Engineer: The target is a DUF5666 domain-containing protein from Acinetobacter.

Target sequence: MKFLNLLAVISMLSMSSAYAATLNVKMKKNTQWGEESAQLVTDKGLISIYALELTKKQANDLNTLKKGNCVQIKAKDQTLEKSEGVISIMEFESAKTVKCK

Starting antibody Fv, numbered sequentially along each chain: VH: QVQLQQSGPRLVRPSQTLSLTCAISGDSVSRSMVAWSWIRQSPSRGLEWLGRTIYRSRWRNDYAVSVKSRITVNPDTSRNQFTLQLNSVTPEDTALYYCARVKIYNGGLEIWGQGTLVTVSS VL: QSALTQPASVSGSPGQSITISCTGTSSDLENFNYVSWYQQHPDKAPKVLLYEVSKRASGVSSRFSGSKSGNTASLTISGLQAEDQADYHCSSRLNSHEYVFGGGTKLTVL

Backbone model:
Amino acid sequence: MKFLNLLAVISMLSMSSAYAATLNVKMKKNTQWGEESAQLVTDKGLISIYALELTKKQANDLNTLKKGNCVQIKAKDQTLEKSEGVISIMEFESAKTVKCK
Amino acid sequence: QVQLQQSGPRLVRPSQTLSLTCAISGDSVSRSMVAWSWIRQSPSRGLEWLGRTIYRSRWRNDYAVSVKSRITVNPDTSRNQFTLQLNSVTPEDTALYYCARVKIYNGGLEIWGQGTLVTVSS
Amino acid sequence: QSALTQPASVSGSPGQSITISCTGTSSDLENFNYVSWYQQHPDKAPKVLLYEVSKRASGVSSRFSGSKSGNTASLTISGLQAEDQADYHCSSRLNSHEYVFGGGTKLTVL
């Protein structure tokens, strides 16, 4: 399996003054909660979101995501790096369901 | 291949500051989703988690309430290390001190330093 | 005292199974959903065995398993071997800022 194009898609979003990253993914499982992270199993791999400073709204937005949902994820992280098969988001901003294509 | 190498004095006098260093090889102290932690062990209190530092756009620290007024954990990106500073020590701070790494998404303290026995005595 | 209570000692014979408990007993404990277990041989740093109740760390034998019911987590060692003789520590998140360890359990293999 090749994850070659994910970083290229993320890097094209760096032109704004907000330093925001956007990912569009399809959920393969409902949101899973670890000790200090929310974990999204997606068509683009595992996304781990640092959870200890999430607002109630942010945690709720993540907790409502279900298998099969297409989701737009926004983060304030300057770049999103994949390490050991995991895309880490330290500055999660929002997630919402969107129309699947 | 990640290794944590500890250094620092083994004898500290009461009321002084205990300072220990944990040098990192095979990883970066500023790596995302990683926390760098200090733990100590004594016969009377067993293992005690003292605190950690984690990089998230800026350095963020969490400390055990029991030491919060006296502890500082400082990262140093230029030397790729992190330090423990514990102020105003007493003999009750005598312990075997460990540094450790945890990946936030895996949990558990997977990598430990070799330990430094620090005695606080006159 | 720690917010987590472990028995001071347990013992078993080679080939048997033993279980070590870890009970969250303090009102300061905000939740008991994520328990880790560590093995510590004399003069060595602790080594993580399990995290998030039942997930084995890399390289850890399937003889080590974990479970949780209510406020009690359990480490089970099956097929007990002489080298399993060690101290065993549980840990949990106390709150959004702190971790705690149990008092530790000395396992003797007779």

Analyst: All structures and binding effects here are computed predictions, not measurements.

Engineer: Heavy Arg60, in CDR-H2, forms salt bridges with target Glu53 and Glu91. Which way does binding move with R60S?

Analyst: Upward, in the prediction, so this variant becomes the reference. Ser60 only grazes Glu53, but heavy Ser32 gains a hydrogen bond to target Glu81, and heavy Ile104 meets target Tyr50. The smaller side chain may let the loops settle better.

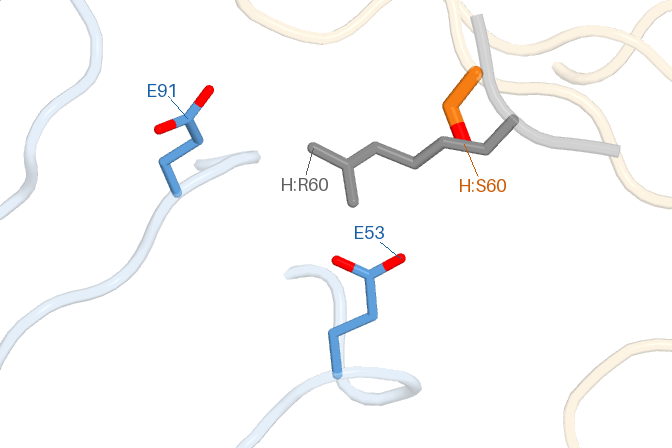
Heavy R60S near target Glu53 and Glu91, with the old side chain gray, the new one orange and target residues blue. Here and below, any dashes link polar atoms that lie close in one sampled model; only those that persist from model to model count as bonds in the text.

Engineer: Heavy Ile54 rests against target Tyr50 and Met90. Does I54F improve binding?

Analyst: No, it is predicted to be roughly neutral, and the reference stands. Phe54 keeps both partners. Heavy Arg56 and Ser57 gain contacts with target Glu91, while heavy Ser32 loses its bond to Glu81 and light Arg93 its salt bridge to target Glu36. These shifts may cancel.

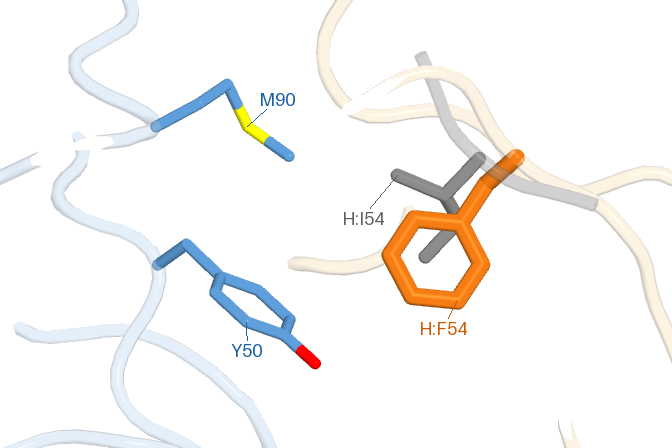
Heavy I54F beside target Tyr50 and Met90.

Engineer: Heavy Met33, in CDR-H1, lies against target Ser48, Tyr50, Ser88 and Met90. What would you anticipate from M33I?

Analyst: A decline in predicted binding, so Met33 stays. No reliable bound arrangement emerges. Flexible methionine probably follows this surface better than isoleucine, which branches near the backbone.

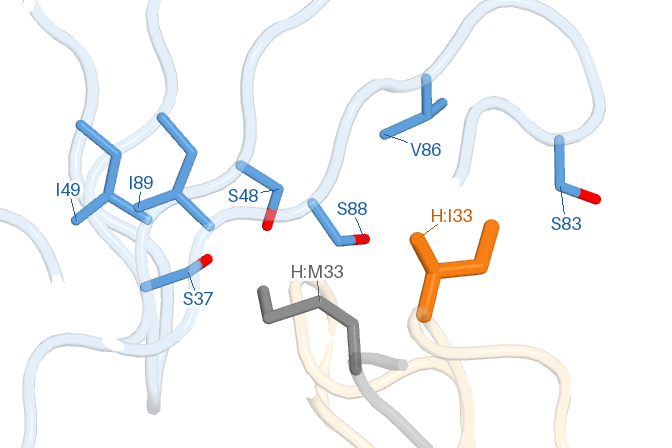
Heavy M33I among target residues including Ser48, Ile49 and Ser88.

Engineer: Heavy Ile104, in CDR-H3, contacts target Glu36 and Tyr50. In which direction does I104N take binding?

Analyst: Sharply downward, as modelled, and the complex cannot be placed with confidence. A polar amide is probably a poor substitute for hydrocarbon against the tyrosine ring.

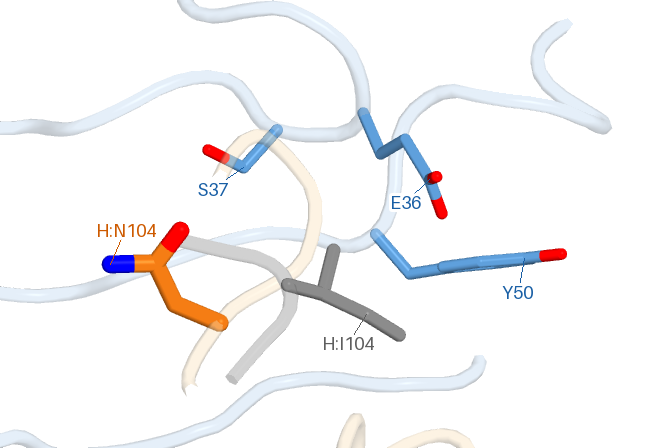
Heavy I104N, overlaid on the reference pose, with target Glu36, Ser37 and Tyr50.

Engineer: Does heavy I104L, facing those same two residues, improve binding?

Analyst: Yes, by prediction, and it becomes the reference. Leu104 keeps both contacts, heavy Arg56 gains packing and a salt bridge with target Glu91, and light Arg93 meets target Glu35. Moving the branch outward may improve the fit while keeping the position nonpolar.

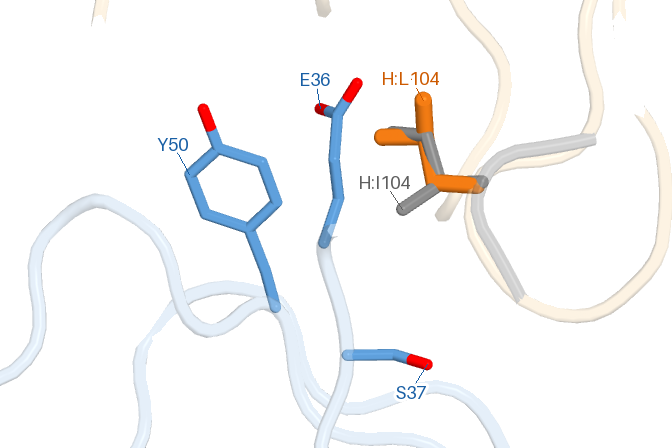
Heavy I104L with target Glu36, Ser37 and Tyr50.

Engineer: Consider heavy I54F, R56I and L104V with light S96D. Ile54 touches target Tyr50, Leu104 touches Glu36 and Tyr50, and Ser96 brushes Leu52. Arg56 lies along target Tyr50 and Glu53, bonds to Met90's backbone and pairs with Glu91. What do you expect?

Analyst: A large predicted decline, so none is kept. There is no dependable structure. Losing Arg56's charge and hydrogen bond is a plausible cause, but the mutations cannot be separated.

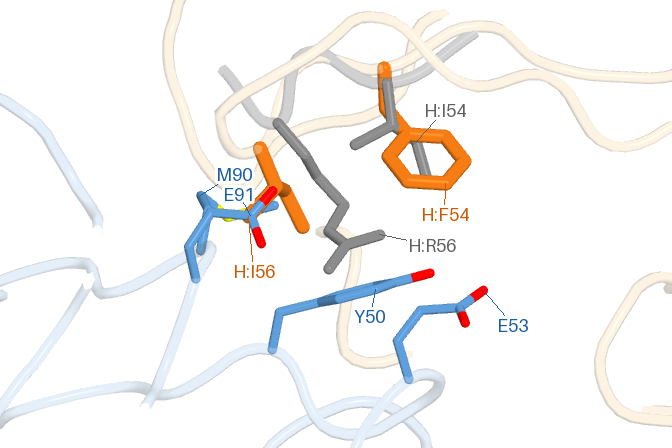
Heavy R56I and I54F, overlaid on the reference pose, with target Tyr50, Glu53, Met90 and Glu91.

Engineer: Light Tyr34, in CDR-L1, hydrogen-bonds to the backbone of target Trp33 and covers Gly34 and Glu35. Which way does Y34R shift binding?

Analyst: Steeply downward in the calculation, with no trustworthy placement. Despite the nearby acid, this loop seems to need tyrosine's flat ring and hydroxyl more than a positive charge here.

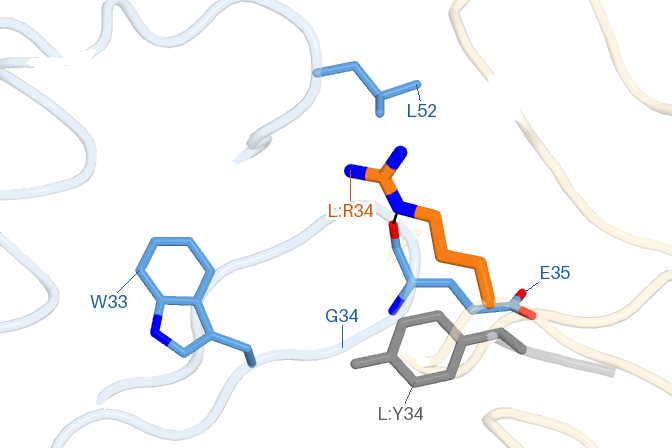
Light Y34R with target Trp33, Gly34, Glu35 and Leu52.

Engineer: Heavy Leu104 sits against target Glu36 and Tyr50. Does L104P help?

Analyst: No, predicted binding is far worse, and the bound geometry is uncertain. Proline is nonpolar, but it has less reach and restricts the backbone, which may distort CDR-H3.

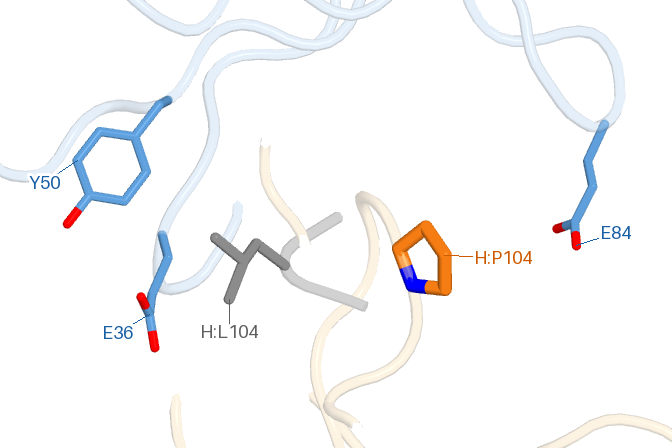
Heavy L104P, overlaid on the reference pose, with target Glu36, Tyr50 and Glu84.

Engineer: Light Arg93, in CDR-L3, touches target Glu35 and forms a salt bridge with Glu36. What would R93Q bring?

Analyst: A large drop in computed binding, without a convincing complex. Glutamine can hydrogen-bond but is neutral, so it probably leaves this acidic pair short of countercharge.

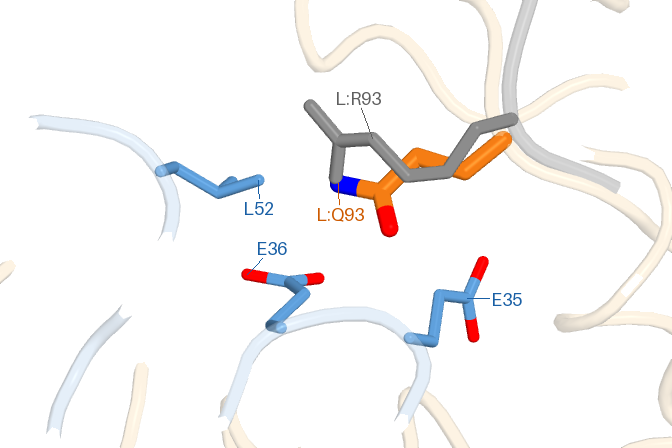
Light R93Q, overlaid on the reference pose, with target Glu35, Glu36 and Leu52.

Engineer: Heavy Val102, in CDR-H3, has no lasting contact with the target. Where does V102K send binding?

Analyst: Upward, as predicted, making this the reference. Lys102 forms salt bridges with target Glu35 and Glu36. Light Arg93 leaves those residues for target Leu52, and heavy Arg31 loses a salt bridge to target Glu84. Lysine appears to take over at the acidic pair, supplying reach and charge that valine lacks.

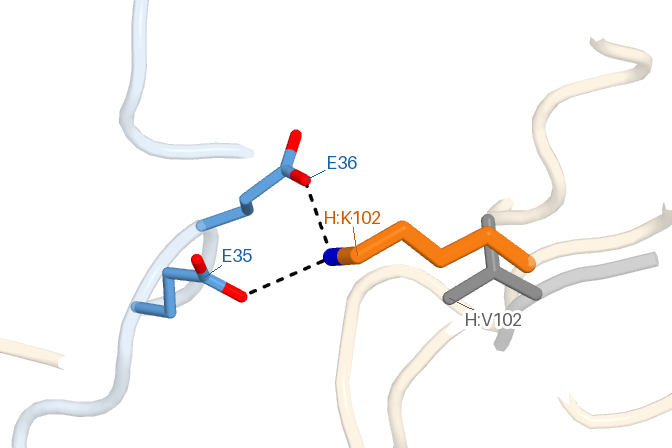
Heavy V102K with target Glu35 and Glu36.

Engineer: Take heavy S32R, M33Y, L104K and Y105F together. On the target, Ser32 contacts Glu81 and Met90, Met33 covers the patch around Ser48 and Tyr50, and Leu104 meets Glu36 and Tyr50. Tyr105 touches Ser48 and Val86, with its backbone bonded to Gln39. Is binding better?

Analyst: No, it is modelled as far worse, and the reference holds. No reliable contacts are available to explain it. Crowding at heavy 33 or charge at heavy 104 could contribute, though neither is isolated.

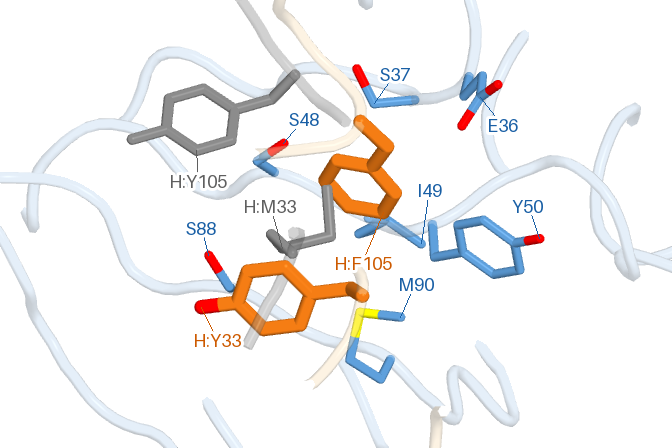
Heavy Y105F and M33Y with target residues including Ser48, Tyr50, Ser88 and Met90.

Engineer: What would you anticipate from heavy I54F and E110D with light N33K and E98S? Only Ile54 has a steady target contact, with Tyr50.

Analyst: A predicted improvement, and all four enter the reference. Phe54 spans target Tyr50 and Met90, while the other three still make no steady contact. Heavy Ser57 gains a hydrogen bond and packing with target Glu91, and heavy Ser32 loses its side-chain bond to Glu81. Since I54F alone is about neutral in an earlier background, no single mutation can take the credit.

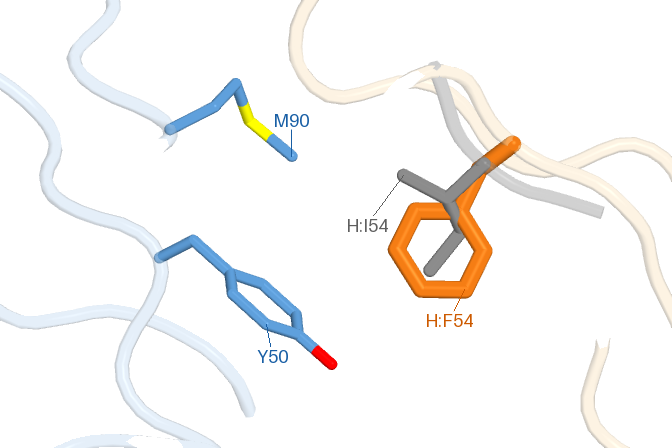
Heavy I54F against target Tyr50 and Met90.

Engineer: Now combine heavy R52L and K103R with light R93N and Y99N. Arg52 pairs with target Glu36 and Lys103 with Glu84, while Arg93 touches Leu52 and Tyr99 hydrogen-bonds to Glu35 and Glu36. Which way does binding go?

Analyst: Far downward, by prediction, with no credible bound structure. Removing both Arg52 and Tyr99 from the acidic pair may be responsible, but the individual effects are unknown.

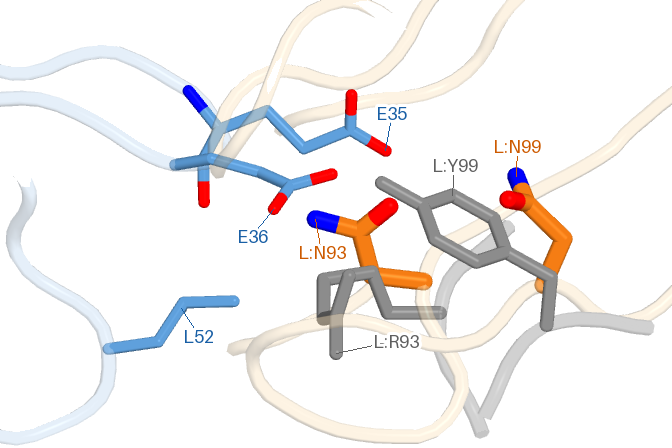
Light R93N and Y99N, overlaid on the reference pose, with target Glu35, Glu36 and Leu52.

Engineer: Do heavy S32N, R56I and L104H with light R93K improve binding? On the target, Ser32 contacts Glu81, Leu104 meets Glu36 and Tyr50, and Arg93 touches Leu52. Arg56 engages Tyr50 and Met90 and pairs with Glu53 and Glu91.

Analyst: No, expected binding is far worse. Asn32 moves to target Ser88, His104 hydrogen-bonds to Glu36, and Lys93 stays on Leu52. Ile56 touches Tyr50, Ser88 and Met90 but forms no salt bridges, and heavy Met33 loses Tyr50 and Met90. New contacts, including one from heavy Ser57 to target Asp77, apparently cannot offset these losses.

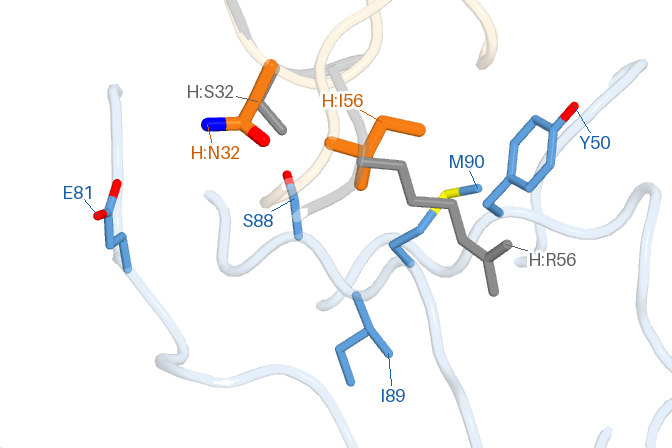
Heavy R56I and S32N, with the reference binder overlaid on the new pose, near target Tyr50, Glu81, Ser88 and Met90.

Engineer: Heavy Tyr105 rests on target Ser48 and Val86, hydrogen-bonds to Glu84, and bonds through its backbone to Gln39. What do you expect from Y105S?

Analyst: Essentially no predicted change, so the reference keeps Tyr105. Serine only skims target Ser37, Gln39 and Ser48. The contacts do not explain why losing the ring costs so little.

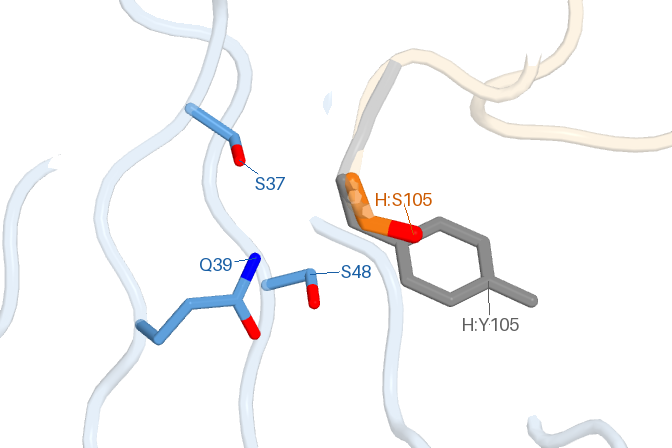
Heavy Y105S, with the reference binder overlaid on the new pose, near target Ser37, Gln39 and Ser48.

Engineer: Which variant ranks highest overall?

Analyst: The one carrying heavy I54F, R60S, V102K, I104L and E110D with light N33K and E98S. It is predicted to bind far better than the start, with a confidently modelled interface.

Its sequence: VH: QVQLQQSGPRLVRPSQTLSLTCAISGDSVSRSMVAWSWIRQSPSRGLEWLGRTFYRSRWSNDYAVSVKSRITVNPDTSRNQFTLQLNSVTPEDTALYYCARKKLYNGGLDIWGQGTLVTVSS VL: QSALTQPASVSGSPGQSITISCTGTSSDLENFKYVSWYQQHPDKAPKVLLYEVSKRASGVSSRFSGSKSGNTASLTISGLQAEDQADYHCSSRLNSHSYVFGGGTKLTVL

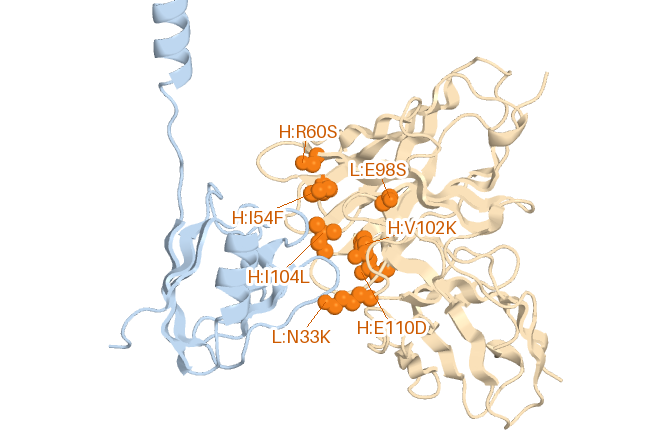
The whole final complex, with the target pale blue, the binder pale orange and side chains that differ from the start as orange spheres.

Engineer: What does this target want from a binder?

Analyst: The predictions favor well-placed positive charges around a nonpolar center. Heavy Lys102 and Arg52 meet the target's Glu35 and Glu36 loop, supported by light Tyr34 and Tyr99. Heavy Arg56 pairs with target Glu53 and Glu91, and heavy Arg31 and Lys103 with Glu84. Around target Tyr50, they favor flexible methionine at heavy 33 and leucine at heavy 104, with phenylalanine or isoleucine at heavy 54. Heavy 105 tolerates serine.

They disfavor isoleucine at heavy 33, asparagine or proline at heavy 104, and leaving the acidic loop short of countercharge. Replacing heavy Arg56 looks risky, though that evidence comes only from combined mutations. Charge alone is not enough: serine outranks arginine at heavy 60, and tyrosine far outranks it at light 34.